A minibinder against a DUF1871 family protein from Desertihabitans

The binder covered a patch of helix and loop on a DUF1871 family protein from Desertihabitans. On one side, a stretch rich in glycine and other small residues ran into a cluster of acidic side chains. On the other, a helix ended in a tyrosine and gave way to a loop carrying an arginine. All structures and binding effects described here were computed, and none was measured.

Target sequence: MVRISATPPGRGPAQQIVRAGLQRWDPIGSIRAGGPADEYDDLVEPVLETAASGAGAETLGSALRQVLRSDYGLSRPEGECVDVARDVLEGLHAGRHLPPPGTTEPAPEDSGTGFVRG

Starting binder, 64 residues: RYFKFFEWVLKQFPGNEDFVKKKLKVIVDMEPEFFYKNAQEILGDKKLTEKLYKIWLKIRKELQ

Predicted complex (target, then binder):
Amino acid sequence: MVRISATPPGRGPAQQIVRAGLQRWDPIGSIRAGGPADEYDDLVEPVLETAASGAGAETLGSALRQVLRSDYGLSRPEGECVDVARDVLEGLHAGRHLPPPGTTEPAPEDSGTGFVRG
Amino acid sequence: RYFKFFEWVLKQFPGNEDFVKKKLKVIVDMEPEFFYKNAQEILGDKKLTEKLYKIWLKIRKELQ
Repeated sequence: MVRISATPPGRGPAQQIVRAGLQRWDPIGSIRAGGPADEYDDLVEPVLETAASGAGAETLGSALRQVLRSDYGLSRPEGECVDVARDVLEGLHAGRHLPPPGTTEPAPEDSGTGFVRG
Repeated sequence: RYFKFFEWVLKQFPGNEDFVKKKLKVIVDMEPEFFYKNAQEILGDKKLTEKLYKIWLKIRKELQ
């Protein structure tokens, strides 16, 4: 029997959407230069958690810009980071990994806030 | 949290200088203070860090 796990821990469909978006963006150029395929993997769960908390593209984009500066020493235009965040959020919504706005009664979701919890 | 590409490239220095120079072109937009501090941490040798930093600054100037 071939054992195939469709959703290994940390690599579910939502995580793969986020990962693909970060790799496609490749703001450092690491992937394009033949660098580590897992370059952005440490960002996947923080990005997904921030999206799941209800953050919009502007909030998530600002968090991406901030982590690029702090963890990679790079400054990128805010609009670029917001556009990437929007693309990731659209993919997560299309895959039904986020609740649509106004679909449920507004109950406080007790999820973590902030992009990276330090 | 590590910049994995940066560490991968710097661990080849000084032994594979041509490889390192090619890869450093990818990160010419990195903030210089960030480069120096993190290169010192990875290399653990001030003399090697100074040598690499000068190489990187030259590449950065050429590509601007």

In the starting model, binder F3 lay against target I28, E39 and Y72. Binder K4 ran along target P36, D38 and E39 and formed a salt bridge with D42, while binder F5 covered target S30, A33, G35 and P36. The backbones of both K4 and F5 hydrogen-bonded to target E39. Further along the binder, W8, K23 and V26 met the target's glycine-rich stretch, and M30, E31 and F34 gathered around target G73. A script made each variant from the baseline, meaning the best design up to that point. All changes refer to binder residues.

With F3→M and F34→E, predicted affinity decreased sharply. Both rings had touched target Y72, with F34 reaching from helix 3 to target D71 and G73 as well. The variant could not be placed reliably, but losing aromatic cover while bringing a carboxylate near D71 was a plausible cause.

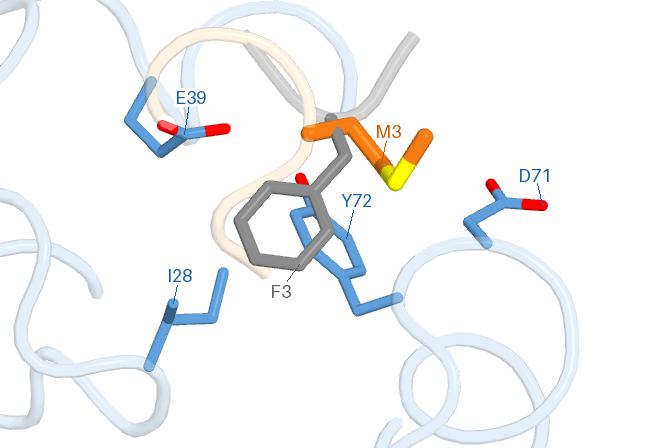
F3→M overlaid on the baseline pose near target I28, E39, D71 and Y72, with the old side chain gray, the new one orange and target residues blue. Here and below, any dashes link polar atoms that lie close in one sampled model; a bond that most other predictions lack is treated as absent in the text.

F5→W with F34→M made the binder far less likely to bind, by the model. No dependable arrangement emerged. Tryptophan may have been too large for the spot between target S30 and P36, or flexible methionine a poor substitute for a flat ring beside target Y72.

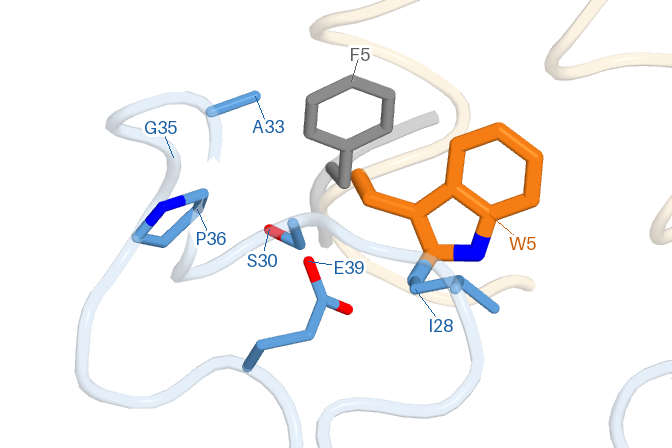
F5→W among target I28, S30, A33, G35, P36 and E39.

The pair K4→E and V26→R was expected to hurt badly. The first replaced the salt-bridge partner of target D42 with a like charge, and the second put a long, charged side chain where valine had sat against target G29 and A33. Either could have explained why the binder no longer settled on the site.

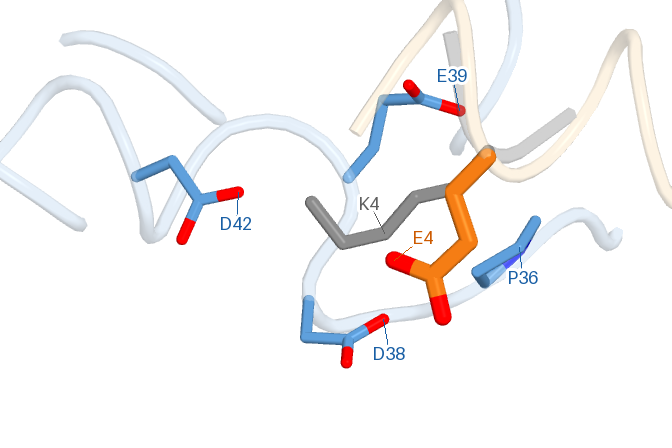
K4→E superposed on the baseline pose, with target P36, D38, E39 and D42.

A variant carrying F3→L, K4→E and D29→Y greatly underperformed in silico. Binder D29, in a loop, had only grazed target G73, L74 and R76, whereas F3 and K4 had been closely engaged. That cast suspicion on the lost ring and the reversed charge, although the complex was too uncertain to confirm it.

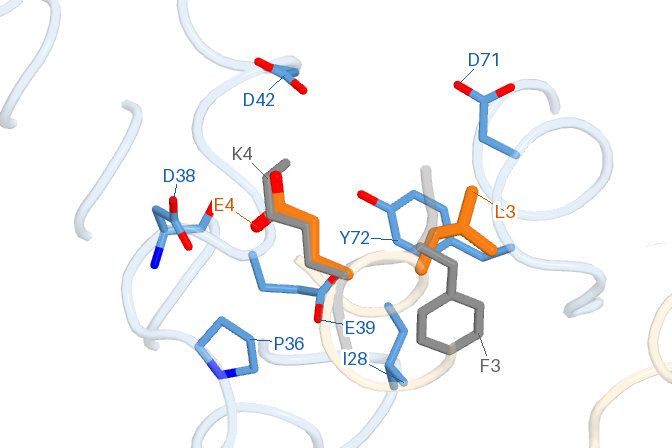
K4→E and F3→L laid onto the baseline pose, near target I28, D38, E39, D42 and Y72.

When F3→L and K4→E came with F34→I instead, the modelled interface deteriorated severely. Again the binder's position was unresolved. Leucine and isoleucine kept the groups around target Y72 hydrophobic, but perhaps lacked the right shape or could not offset a glutamate facing the acidic cluster.

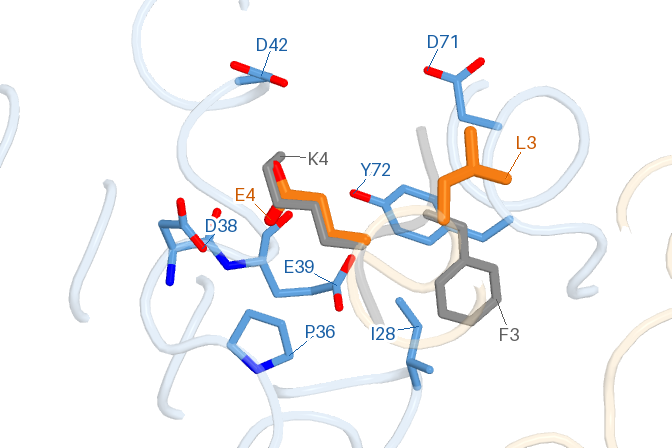
K4→E and F3→L from this variant, overlaid on the baseline pose beside target P36, E39, D42, D71 and Y72.

Combining K4→H, W8→T and E31→D decreased predicted affinity by a wide margin. Here the contacts could be followed. Binder H4 still touched target E39 and kept its backbone hydrogen bond, but lost target P36, D38 and the salt bridge to D42, as might be expected of a shorter, mostly neutral side chain. Threonine made no lasting contact where tryptophan had covered target G34 and G35, and binder F5 slipped off target A33. Binder D31 preserved the backbone-to-backbone hydrogen bond with target G73, so the damage probably lay in helix 1.

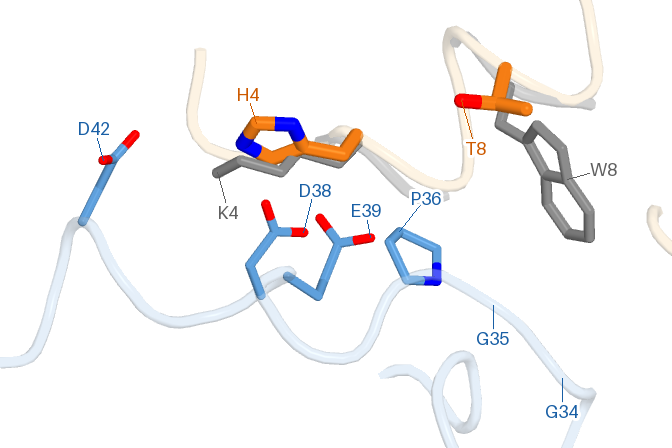
K4→H and W8→T with target G34, G35, P36, D38, E39 and D42.

F5→L, W8→F and V26→L together were expected to hurt greatly. All three stayed hydrophobic, yet no trustworthy complex was obtained. The original residues had covered target G29, A33, G34 and G35 between them, and such a surface, being mostly backbone, may have little ability to adjust to new shapes.

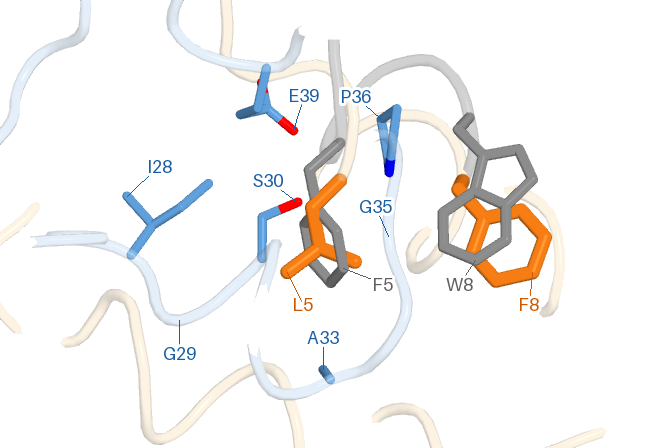
F5→L and W8→F beside target G29, S30, A33, G35 and P36.

After F5→M, V26→A and M30→A, the design was much less likely to bind, by the model. These changes removed the ring over target P36 and shortened the side chains that had met target G29, A33 and G73. Less buried surface was a reasonable guess, in the absence of a reliable bound structure.

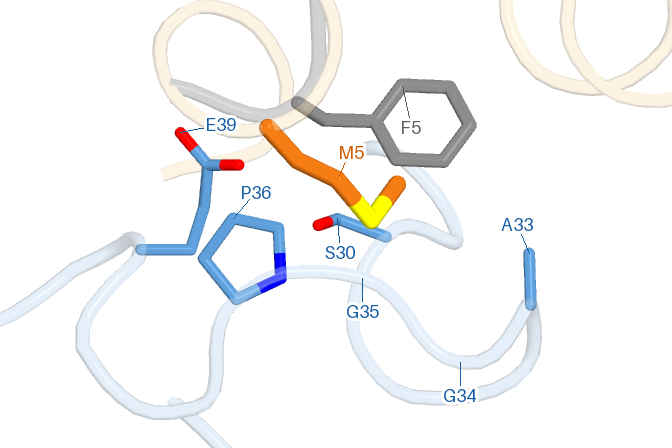
F5→M placed on the baseline pose, with target S30, A33, G34, G35, P36 and E39.

K23→F with E31→D underperformed heavily in silico. Binder K23 had donated a hydrogen bond from helix 2 to the backbone of target A33, which a phenylalanine side chain cannot do. This variant had no well-defined placement, but aspartate at position 31 had earlier kept its bond to target G73, making the lysine the likelier loss.

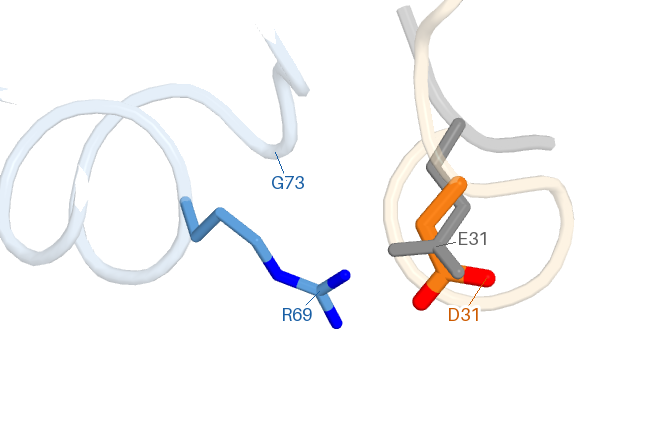
E31→D next to target R69 and G73.

With R1→P and D29→E, the modelled interface improved. Arginine had only skimmed target D42 and D71, whereas proline nestled against target L43, V67, D71 and Y72. Glutamate, one methylene longer than aspartate, turned a glancing contact into a salt bridge with target R76. Binder K4 also gained a hydrogen bond to the backbone of target D38, although binder F5 no longer covered target A33 and G35. Either change could have supplied the benefit, and both were carried into the new baseline.

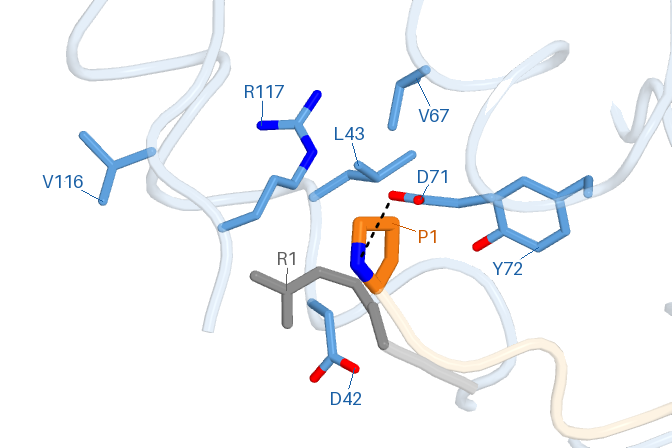
R1→P with target D42, L43, V67, D71 and Y72.

Predicted affinity decreased steeply from that baseline with P1→L, E29→P and F34→Y. Proline at position 29 could not pair with target R76 and may have distorted the binder's loop, while the other changes altered side chains against target D71 and Y72. The resulting geometry was too doubtful to distinguish these effects.

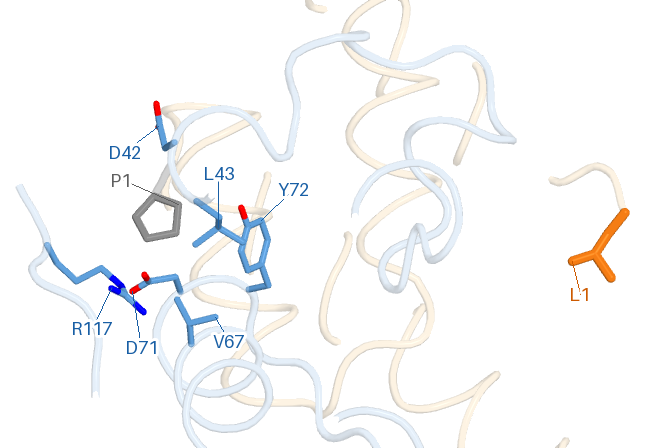
P1→L overlaid on the baseline pose, near target D42, L43, V67, D71 and Y72.

P1→H and F34→D made the modelled interface deteriorate drastically. Histidine brought a polar ring to the contact with target L43 and V67, and aspartate replaced a phenyl ring with a negative charge near target D71. Both seemed poor matches, though no firm binding mode was available to inspect.

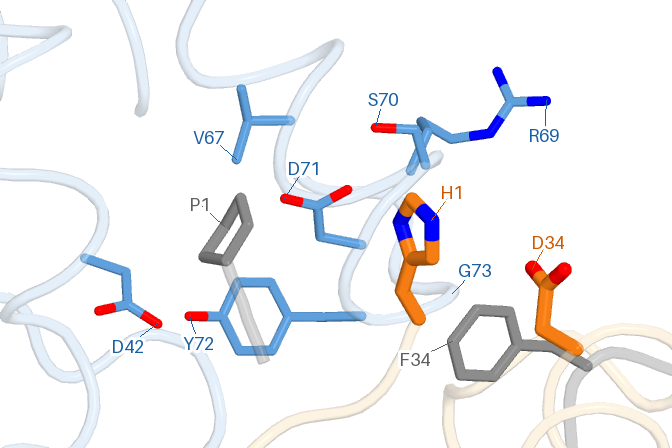
F34→D and P1→H among target D42, V67, S70, D71, Y72 and G73.

The combination F5→M, E29→D and F34→R was far less likely to bind, by the model. It gave up the rings against target P36 and Y72 and shortened the acid that had reached target R76. Its placement was uncertain, as with every replacement of binder F34, though none of those was made alone.

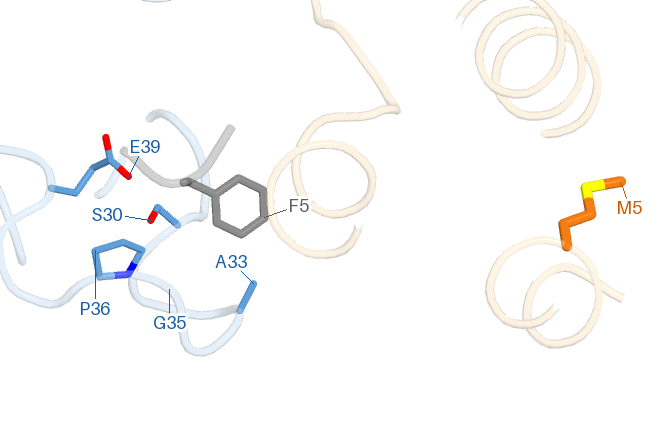
F5→M superposed on the baseline pose beside target S30, A33, G35, P36 and E39.

F3→P, F5→Y and E41→I increased predicted affinity. Proline kept the contacts with target I28 and Y72, so position 3 did not require an aromatic ring, and it may have stiffened the approach to helix 1. Tyrosine held target S30 and P36, recovered A33 and G35, and retained the backbone hydrogen bond to E39. Position 41, in helix 3, made no persistent target contact before or after, so contacts could not explain any part it played. Elsewhere, binder I27 gained target I28, binder M30 left target G73, and binder K4 lost its hydrogen bond to target D38. All three changes entered the baseline, their separate contributions unknown.

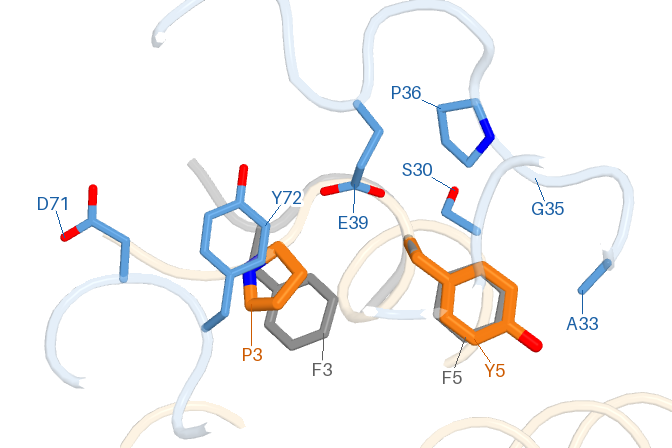
F5→Y and F3→P with target S30, A33, G35, P36, E39, D71 and Y72.

Against this baseline, P3→H, K4→I and Y5→K were expected to hurt severely. Isoleucine could not form the salt bridge to target D42, lysine offered no flat face for target G35 and P36, and histidine removed proline's constraint beside target Y72. Together these presumably unseated the binder's N-terminal segment, and no convincing complex remained.

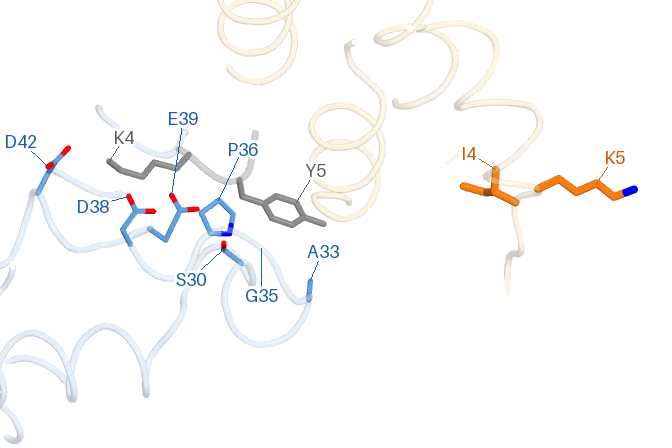
Y5→K and K4→I laid onto the baseline pose, with target S30, A33, G35, P36, E39 and D42.

Y2→R with E29→W underperformed in silico. Binder Y2 had only brushed target D71, whereas arginine formed a salt bridge with it and also met target Y72. Tryptophan lay against target I28, Y72, G73 and L74 and hydrogen-bonded to the I28 backbone. In exchange, the salt bridge to target R76 disappeared, as did the contact between binder I27 and target I28. Those losses may have outweighed the gains, but the contacts alone did not account for the result.

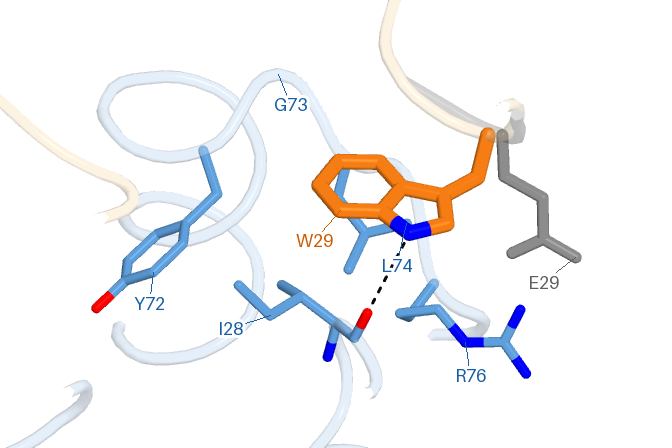
E29→W among target I28, Y72, G73, L74 and R76.

The modelled interface deteriorated with W8→R, K47→E and K58→E. Tryptophan had spread over target G34, G35 and P36, which arginine scarcely reached. Binder K4 also lost target P36, and binder I27 lost target I28. Positions 47 and 58, in helix 4, had no stable target contact with either residue, although added negative charge could have been unfavorable near an acidic site.

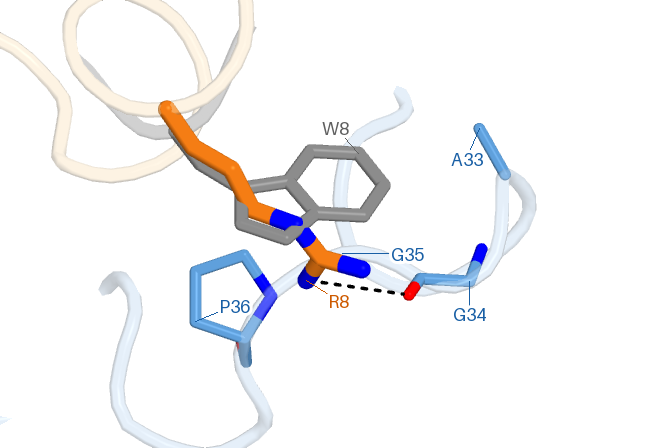
W8→R beside target A33, G34, G35 and P36.

K4→A and K23→E brought a large decrease in predicted affinity. They removed the side chains that had bonded to target D42 and the backbone of target A33, and the binder could no longer be positioned with any certainty. Every variant lacking K4 had fared much worse, which suggested an important role, though other changes always accompanied its loss.

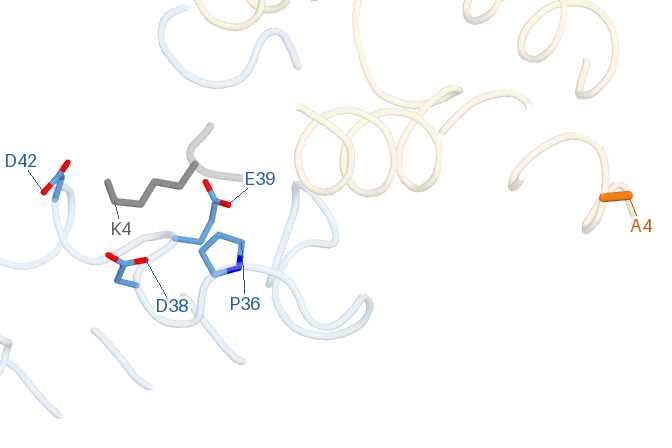
K4→A overlaid on the baseline pose, with target P36, D38, E39 and D42.

The best design overall carried R1→P, F3→P, F5→Y, D29→E and E41→I. It far outperformed the start in silico, and its interface was predicted with confidence.

Final binder: PYPKYFEWVLKQFPGNEDFVKKKLKVIVEMEPEFFYKNAQIILGDKKLTEKLYKIWLKIRKELQ

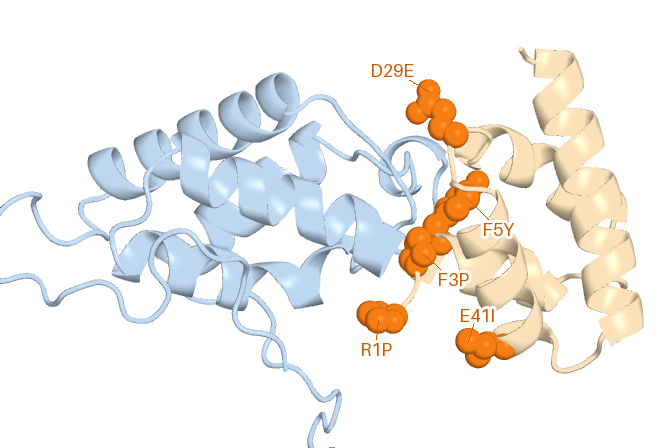
The whole final complex, with the target pale blue, the binder pale orange and the side chains that differ from the start shown as orange spheres.

The predictions favored a binder whose first helix matched both the acidic cluster and the glycine-rich stretch. That meant lysine at position 4 for target D42, backbone hydrogen bonds from positions 4 and 5 to target E39, and flat rings, Y5 and W8, over the surface around target G35 and P36. From helix 2, they favored a hydrogen-bond donor at 23 for the backbone of target A33, with aliphatic V26 and I27 against target A33, G29 and I28.

Around target D71 and Y72, the preferred design had compact prolines at 1 and 3 and phenylalanine at 34, although in the final model binder P1 rested only on target D71. Glutamate at 29 reached target R76, and the backbone at 31 bonded to target G73. Because changes always came in groups, these preferences remained inferences. The predictions argued against removing or reversing the positive charges at 4 and 23, giving up the rings at 5, 8 and 34, resizing V26, or trading the salt bridge at 29 for bulk.